A nanobody against a bacterial ankyrin repeat protein

The target was an ankyrin repeat domain-containing protein from a Gammaproteobacteria bacterium, possibly just one domain of it. The site lay toward its C-terminal end, across several loops and an adjoining helical surface.

Target sequence: MRCARFKQSLSGLPVSLTLLPNGVTITETENENIGSASLFNAIIKHQTNMIRSLLRVGIDLNTRNIEGTTPLMAAAEYGVEDITRILLENGASTTALNNDNESAYDIAVKNKHFDIAKLISPDEKITPSPG

Starting nanobody: QVQLVESGGGLVQAGGSLRLSCAASGFTFSDYNMAWYRQAPGKEREWVAAIHSSGDETRYADSVKGRFTISRDNAKNTVYLQMNSLKPEDTAVYYCNVKLYSYEEGYEEYWGQGTQVTVSA

Numbering runs sequentially along each chain, without an antibody scheme. All structures and changes in binding came from a model's prediction of each mutant's interface, and none was measured.

In the starting design, the binder's CDR2 lay against the target loop from Thr95 to Asn101, with Arg64 alongside. CDR1 reached target Asn101, Asp106 and Thr127, while CDR3 covered the helical surface and part of the C-terminal tail. Each mutant was made from the best design so far and compared with it, and edit positions always refer to the binder.

The first mutant combined tyrosine 32 to phenylalanine, asparagine 33 to phenylalanine and glycine 106 to glutamine. It was far less likely to bind, by the model, and could not be placed reliably. In CDR1, Tyr32 had packed against and hydrogen-bonded to target Thr127, while Asn33 had bonded to target Asp106 and the backbone of Asn101. Gly106 in CDR3 had only grazed the target. Phenylalanine has no polar side-chain groups, so lost hydrogen bonds were a plausible cause, although no edit was tested alone.

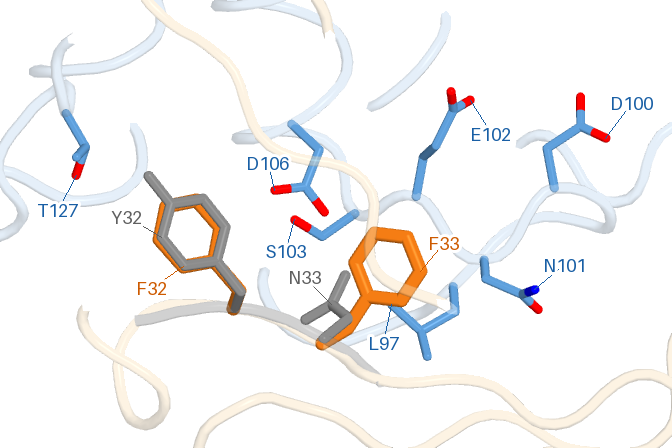
Asparagine 33 and tyrosine 32 to phenylalanine, overlaid on the earlier pose near target Asn101, Asp106 and Thr127, with old side chains gray, new ones orange and target residues blue. Dashes in these pictures mark polar contacts in a single prediction; the description keeps to bonds found in a majority of the models.

Changing glutamate 104 to tyrosine in CDR3 left the modelled interaction about the same. The glutamate had only brushed target Lys112 and Ser129, and the tyrosine found no consistent partner. Binder Leu100 also lost its packing on target Pro130, apparently at little cost. The edit was not kept.

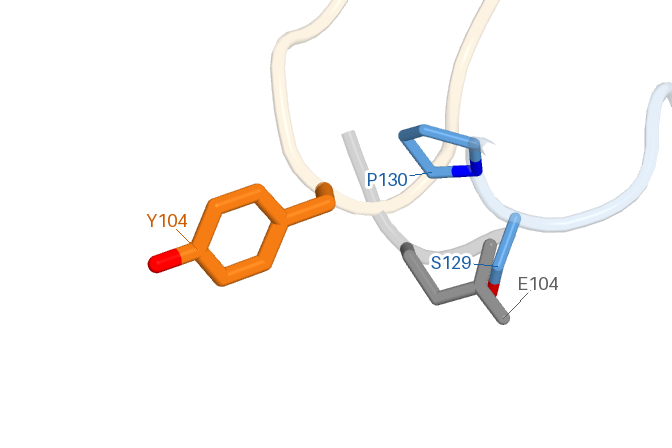
Glutamate 104 to tyrosine, with target Ser129 and Pro130.

Tyrosine 101 to lysine, also in CDR3, gave a poorer predicted binder with an uncertain pose. The ring had rested on target Asp106, Val109 and Lys110. Lysine might have paired with the aspartate, but it probably lacked the broad face needed to cover this helix, and it brought a positive charge near the target's lysine.

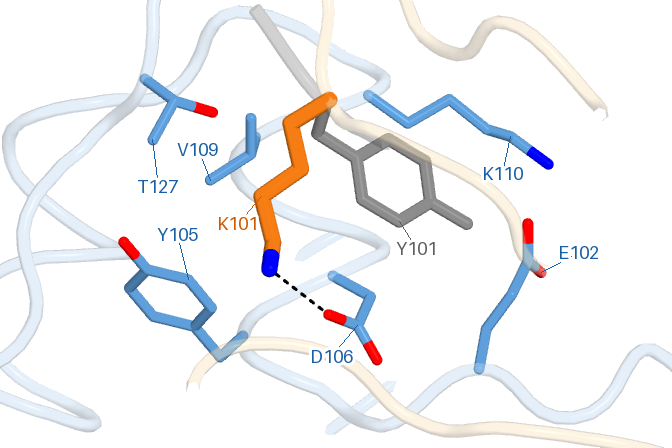
Tyrosine 101 to lysine, with target Asp106, Val109 and Lys110.

With glutamate 57 to leucine, the modelled interaction got much weaker. This CDR2 glutamate had formed a salt bridge with target Arg64 and packed against Thr95 and Ala96. Leucine could not keep the charge pair, but without a dependable pose it was unclear whether that loss or the branched shape mattered.

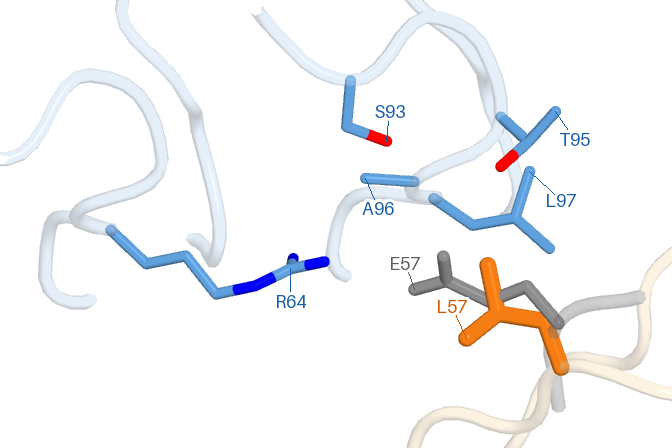
Glutamate 57 to leucine, with target Arg64, Thr95 and Ala96.

Histidine 52 to tyrosine made the nanobody much less likely to bind, by the model, and no convincing complex emerged. The histidine in CDR2 had sat against target Thr95 and Leu97. Tyrosine preserved the aromatic character but added length, suggesting that space against this loop was limited.

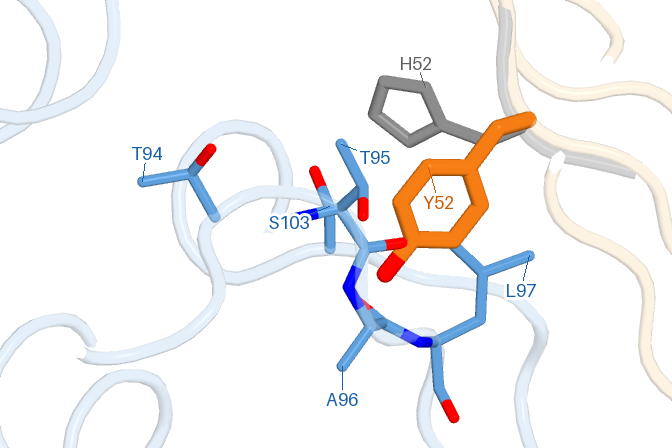
Histidine 52 to tyrosine, overlaid on the earlier pose beside target Thr95 and Leu97.

Next door, isoleucine 51 to tyrosine produced a far poorer predicted binder, again without a trustworthy pose. The isoleucine had hardly touched target Leu97, so its contacts did not explain the drop. This position usually points into the nanobody's core, where a large ring might have displaced CDR2.

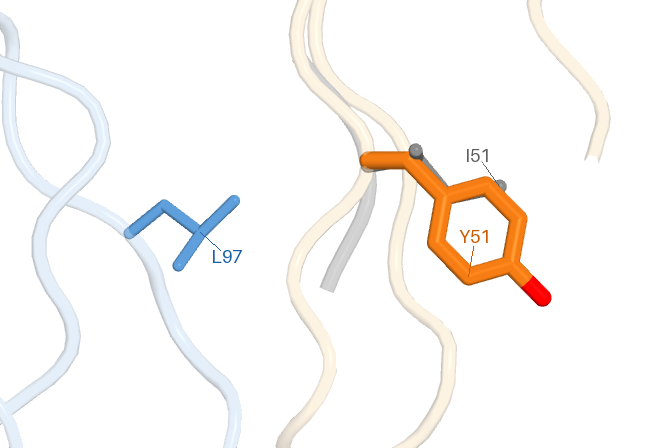
Isoleucine 51 to tyrosine, overlaid on the earlier pose near target Leu97.

The modelled interaction weakened with serine 53 to isoleucine, and the placement became uncertain. This CDR2 serine had made only glancing contact with target Glu124. A bulky, nonpolar side chain may have suited the loop or its acidic neighbor poorly, but the contacts offered little evidence.

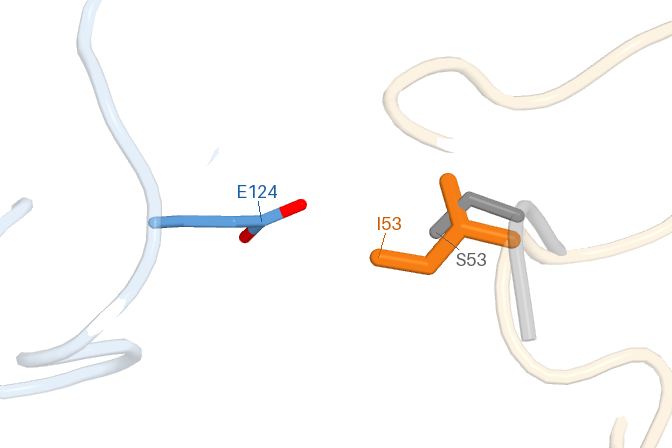
Serine 53 to isoleucine, overlaid on the earlier pose near target Glu124.

Histidine 52 to arginine was far less likely to bind, by the model. No reliable arrangement replaced the histidine's packing on target Thr95 and Leu97. Two chemically different, longer side chains had now fared badly here, which pointed to a need for a compact fit. The starting nanobody remained the best design so far.

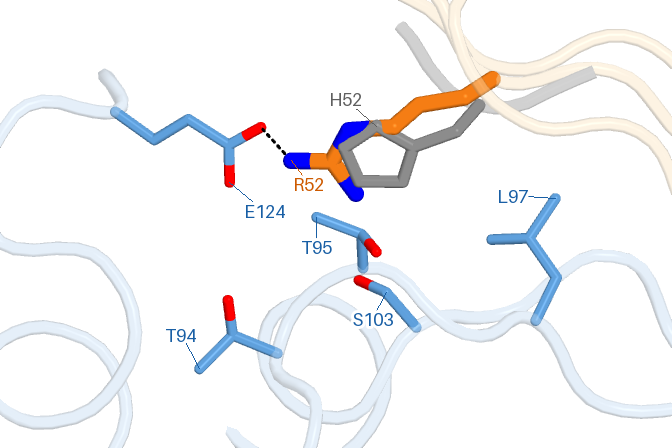
Histidine 52 to arginine, with target Thr95, Leu97 and Glu124.

Aspartate 31 to phenylalanine in CDR1 gave a better predicted binder. The aspartate had merely skimmed target Glu124 and Thr127, whereas the ring packed on Lys125. Covering the lysine's hydrocarbon stem and removing a negative charge near the glutamate could both have helped. Elsewhere, binder Arg59 gained packing on target Asn99 and a hydrogen bond to Asn101, while losing its bond to the Leu97 backbone. Framework Tyr37 lost its bond to target Asn101. This mutant became the best design so far.

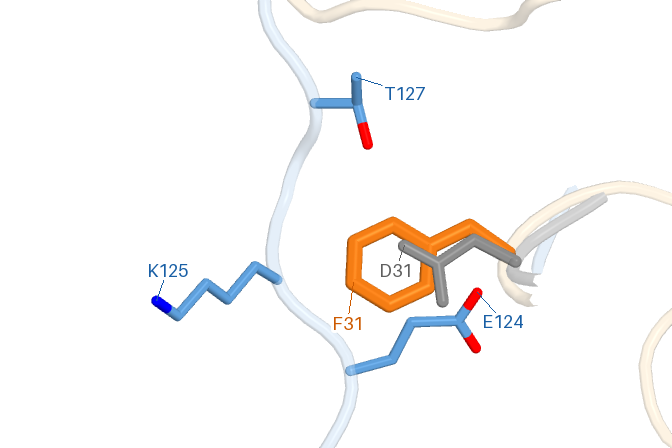
Aspartate 31 to phenylalanine, with target Glu124, Lys125 and Thr127.

Phenylalanine 31 to leucine, glutamate 57 to isoleucine and leucine 100 to phenylalanine together made the modelled interaction far weaker. The original residues had packed on target Lys125, on Thr95 and Ala96, and on Pro130, respectively, and the mutant had no well-defined pose. Isoleucine at 57 recalled the earlier leucine, but the loss could not be assigned to one edit.

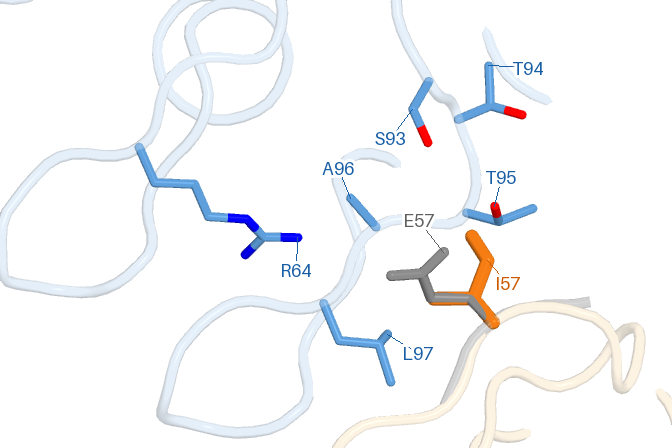
Glutamate 57 to isoleucine, overlaid on the earlier pose near target Arg64, Thr95 and Ala96.

Glutamate 57 to glycine was more likely to bind, by the model, and was carried forward. The glutamate, by then without a steady salt bridge, had packed on target Thr95 and Ala96. Glycine only grazed Thr95 and Leu97, and binder Tyr110 lost a contact with target Pro130, so the contacts did not explain the gain. CDR2 may have settled more easily. In this background, the acid was evidently dispensable.

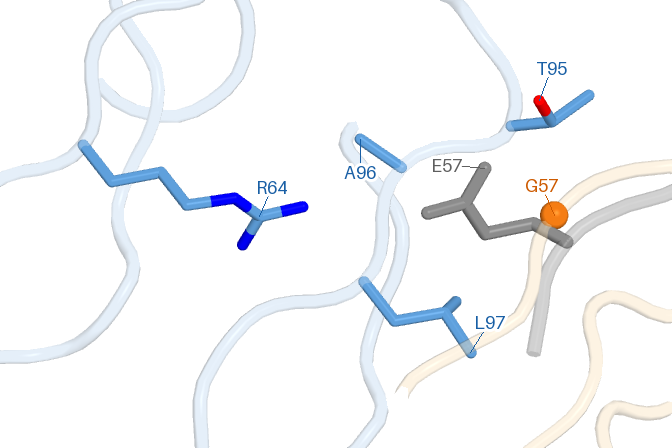
Glutamate 57 to glycine, with target Arg64, Thr95, Ala96 and Leu97.

Isoleucine 51 to valine was about as good a predicted binder and was not adopted. Both residues made only marginal contact with target Leu97. Taken with the tyrosine result, this suggested a supporting position that accepted a smaller aliphatic side chain more readily than a bulky ring.

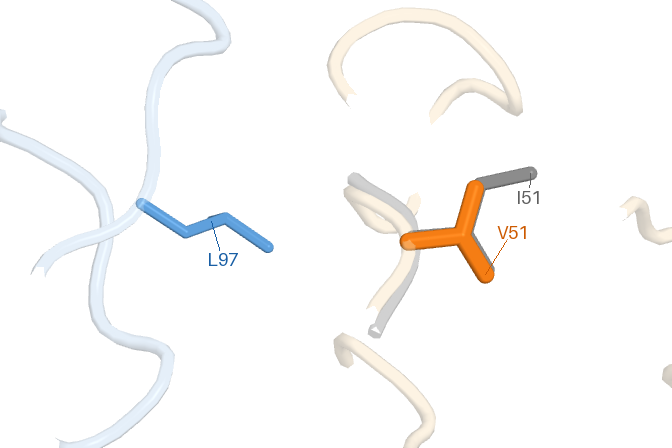
Isoleucine 51 to valine, with target Leu97.

A mutant with phenylalanine 31 to tyrosine, glycine 57 to alanine and arginine 59 to isoleucine was a much poorer predicted binder. Tyr31 left target Lys125 and just brushed Ile126, while Ala57 packed on Thr95. In CDR2, Arg59 had lain along target Leu97, Asn98 and Asn99, hydrogen-bonding to the backbone of Asn98 and Asn99 and to the side chains of Asn99 and Asn101. Isoleucine retained only the Leu97 packing. Losing that polar network seemed the likeliest cause, though the edits were not separated.

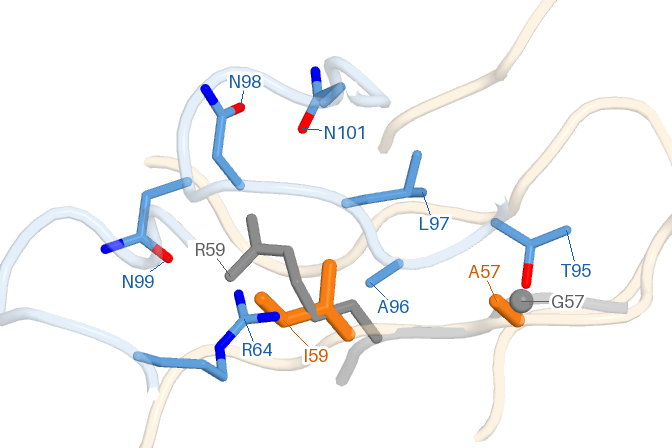
Arginine 59 to isoleucine and glycine 57 to alanine, with target Thr95, Leu97, Asn98, Asn99 and Asn101.

The modelled interaction held roughly steady with aspartate 56 to histidine, tyrosine 103 to aspartate and tyrosine 107 to asparagine. In CDR2, a faint contact with target Thr95 became a hydrogen bond through the backbone of His56. In CDR3, Tyr103 had packed on target Phe114, and Tyr107 on Glu102 and Lys110, but their replacements touched the surface only lightly. Either those rings contributed little or the new bond offset their loss. None of these edits was kept.

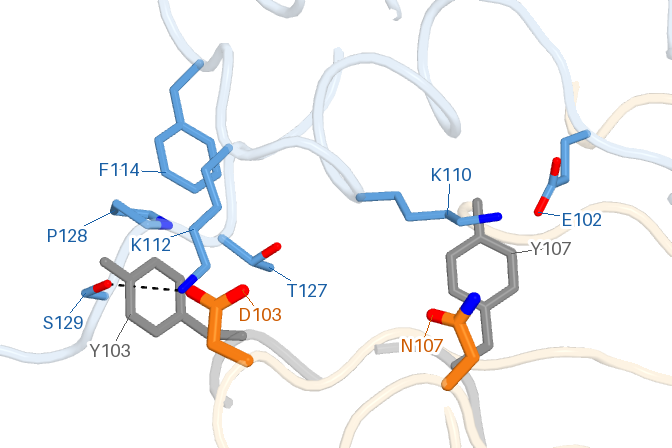
Tyrosine 103 to aspartate and tyrosine 107 to asparagine, with target Glu102, Lys110 and Phe114.

Combining asparagine 33 to glutamate, histidine 52 to arginine and serine 54 to asparagine left the nanobody far less likely to bind, by the model, with no credible pose. Arginine at 52 had already been damaging alone. Glutamate at 33 also put an acid where asparagine had bonded to target Asp106, which may have added repulsion. Ser54 had scarcely met target Thr95, and its edit could not be judged separately.

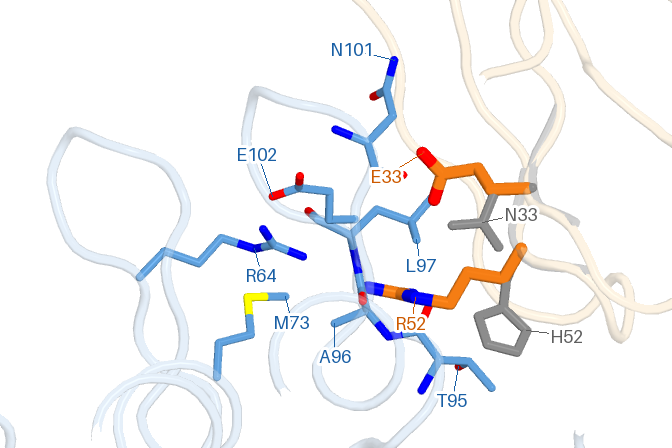
Histidine 52 to arginine and asparagine 33 to glutamate, overlaid on the earlier pose near target Thr95, Leu97 and Asn101.

Lysine 99 to arginine in CDR3 made no real difference to the modelled interaction. Both side chains donated a hydrogen bond to the backbone of target Asp100, so either long, basic residue seemed adequate. The lysine stayed.

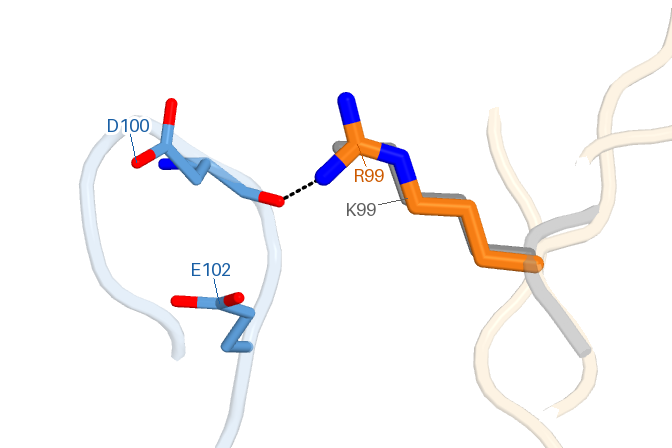
Lysine 99 to arginine, with target Asp100 and Glu102.

Tyrosine 32 to glutamate, glycine 57 to phenylalanine and leucine 100 to arginine made the modelled interaction stronger, and all three were carried forward. Phe57 packed across target Thr95, Ala96 and Leu97, where glycine had offered almost nothing, and binder Asn33 gained packing on Leu97. Tyr32 had by then only skirted target Pro128 and Ser129, and Leu100 had rested on Pro130. Neither replacement held a steady contact. A flat ring covering the loop was an attractive explanation, but Phe57 was never tested alone.

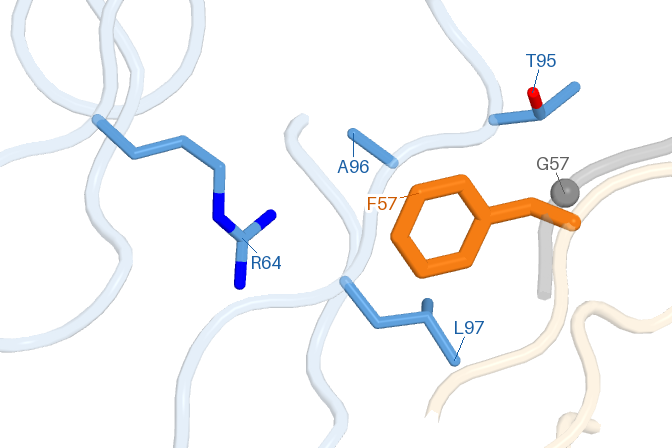
Glycine 57 to phenylalanine, with target Thr95, Ala96 and Leu97.

Histidine 52 to tyrosine, arginine 59 to histidine and glutamate 104 to glutamine yielded a far poorer predicted binder that the model could not dock with confidence. Tyrosine at 52, against target Thr95 and Leu97, had already fared badly alone. Histidine at 59 was probably also too short to reproduce the arginine's bonds to target Asn98, Asn99 and Asn101. Glu104 had had no lasting contact to lose.

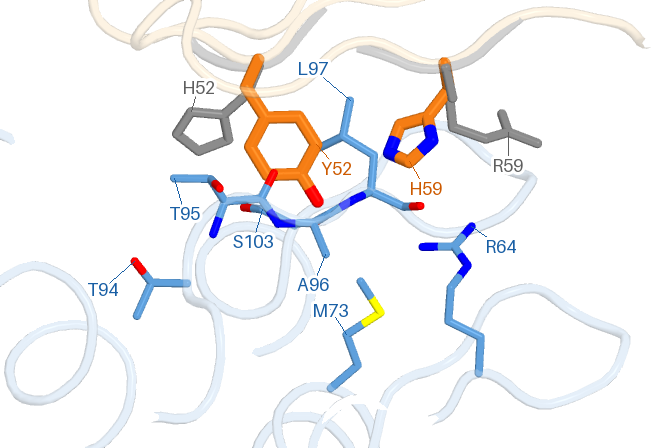
Arginine 59 to histidine and histidine 52 to tyrosine, overlaid on the earlier pose near target Arg64, Thr95 and Leu97.

The best design overall carried Phe31, Glu32, Phe57 and Arg100. It was a far better predicted binder than the starting nanobody, and the model was confident in its interface.

Final nanobody: QVQLVESGGGLVQAGGSLRLSCAASGFTFSFENMAWYRQAPGKEREWVAAIHSSGDFTRYADSVKGRFTISRDNAKNTVYLQMNSLKPEDTAVYYCNVKRYSYEEGYEEYWGQGTQVTVSA

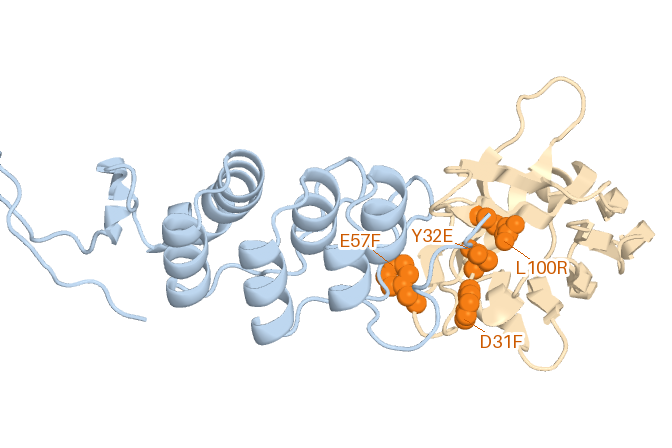
The whole final complex, with the target pale blue, the binder pale orange and side chains that differ from the start as orange spheres.

The predictions favored a binder that covered target Thr95 to Leu97 and hydrogen-bonded to the polar stretch beyond. That meant a compact histidine at binder position 52, with phenylalanine or glycine at 57. Arg59 supplied bonds to target Asn98, Asn99 and Asn101 despite lying near the like-charged Arg64, and Asn33 linked target Asn101 and Asp106, although neither binder residue was changed in isolation. Lysine or arginine at 99 served the target's Asp100 backbone.

On the flanks, the model preferred phenylalanine at 31 against target Glu124 and Lys125, and tyrosine at 101 across Glu102, Asp106, Val109 and Lys110. Binder positions 32, 100, 103, 104 and 107 appeared more forgiving, mostly on the evidence of combined edits. The predictions argued against longer side chains at 52, a bulky ring at 51, isoleucine at 53, leucine at 57 and lysine at 101 and, less directly, against giving up the hydrogen bonds at 33 and 59.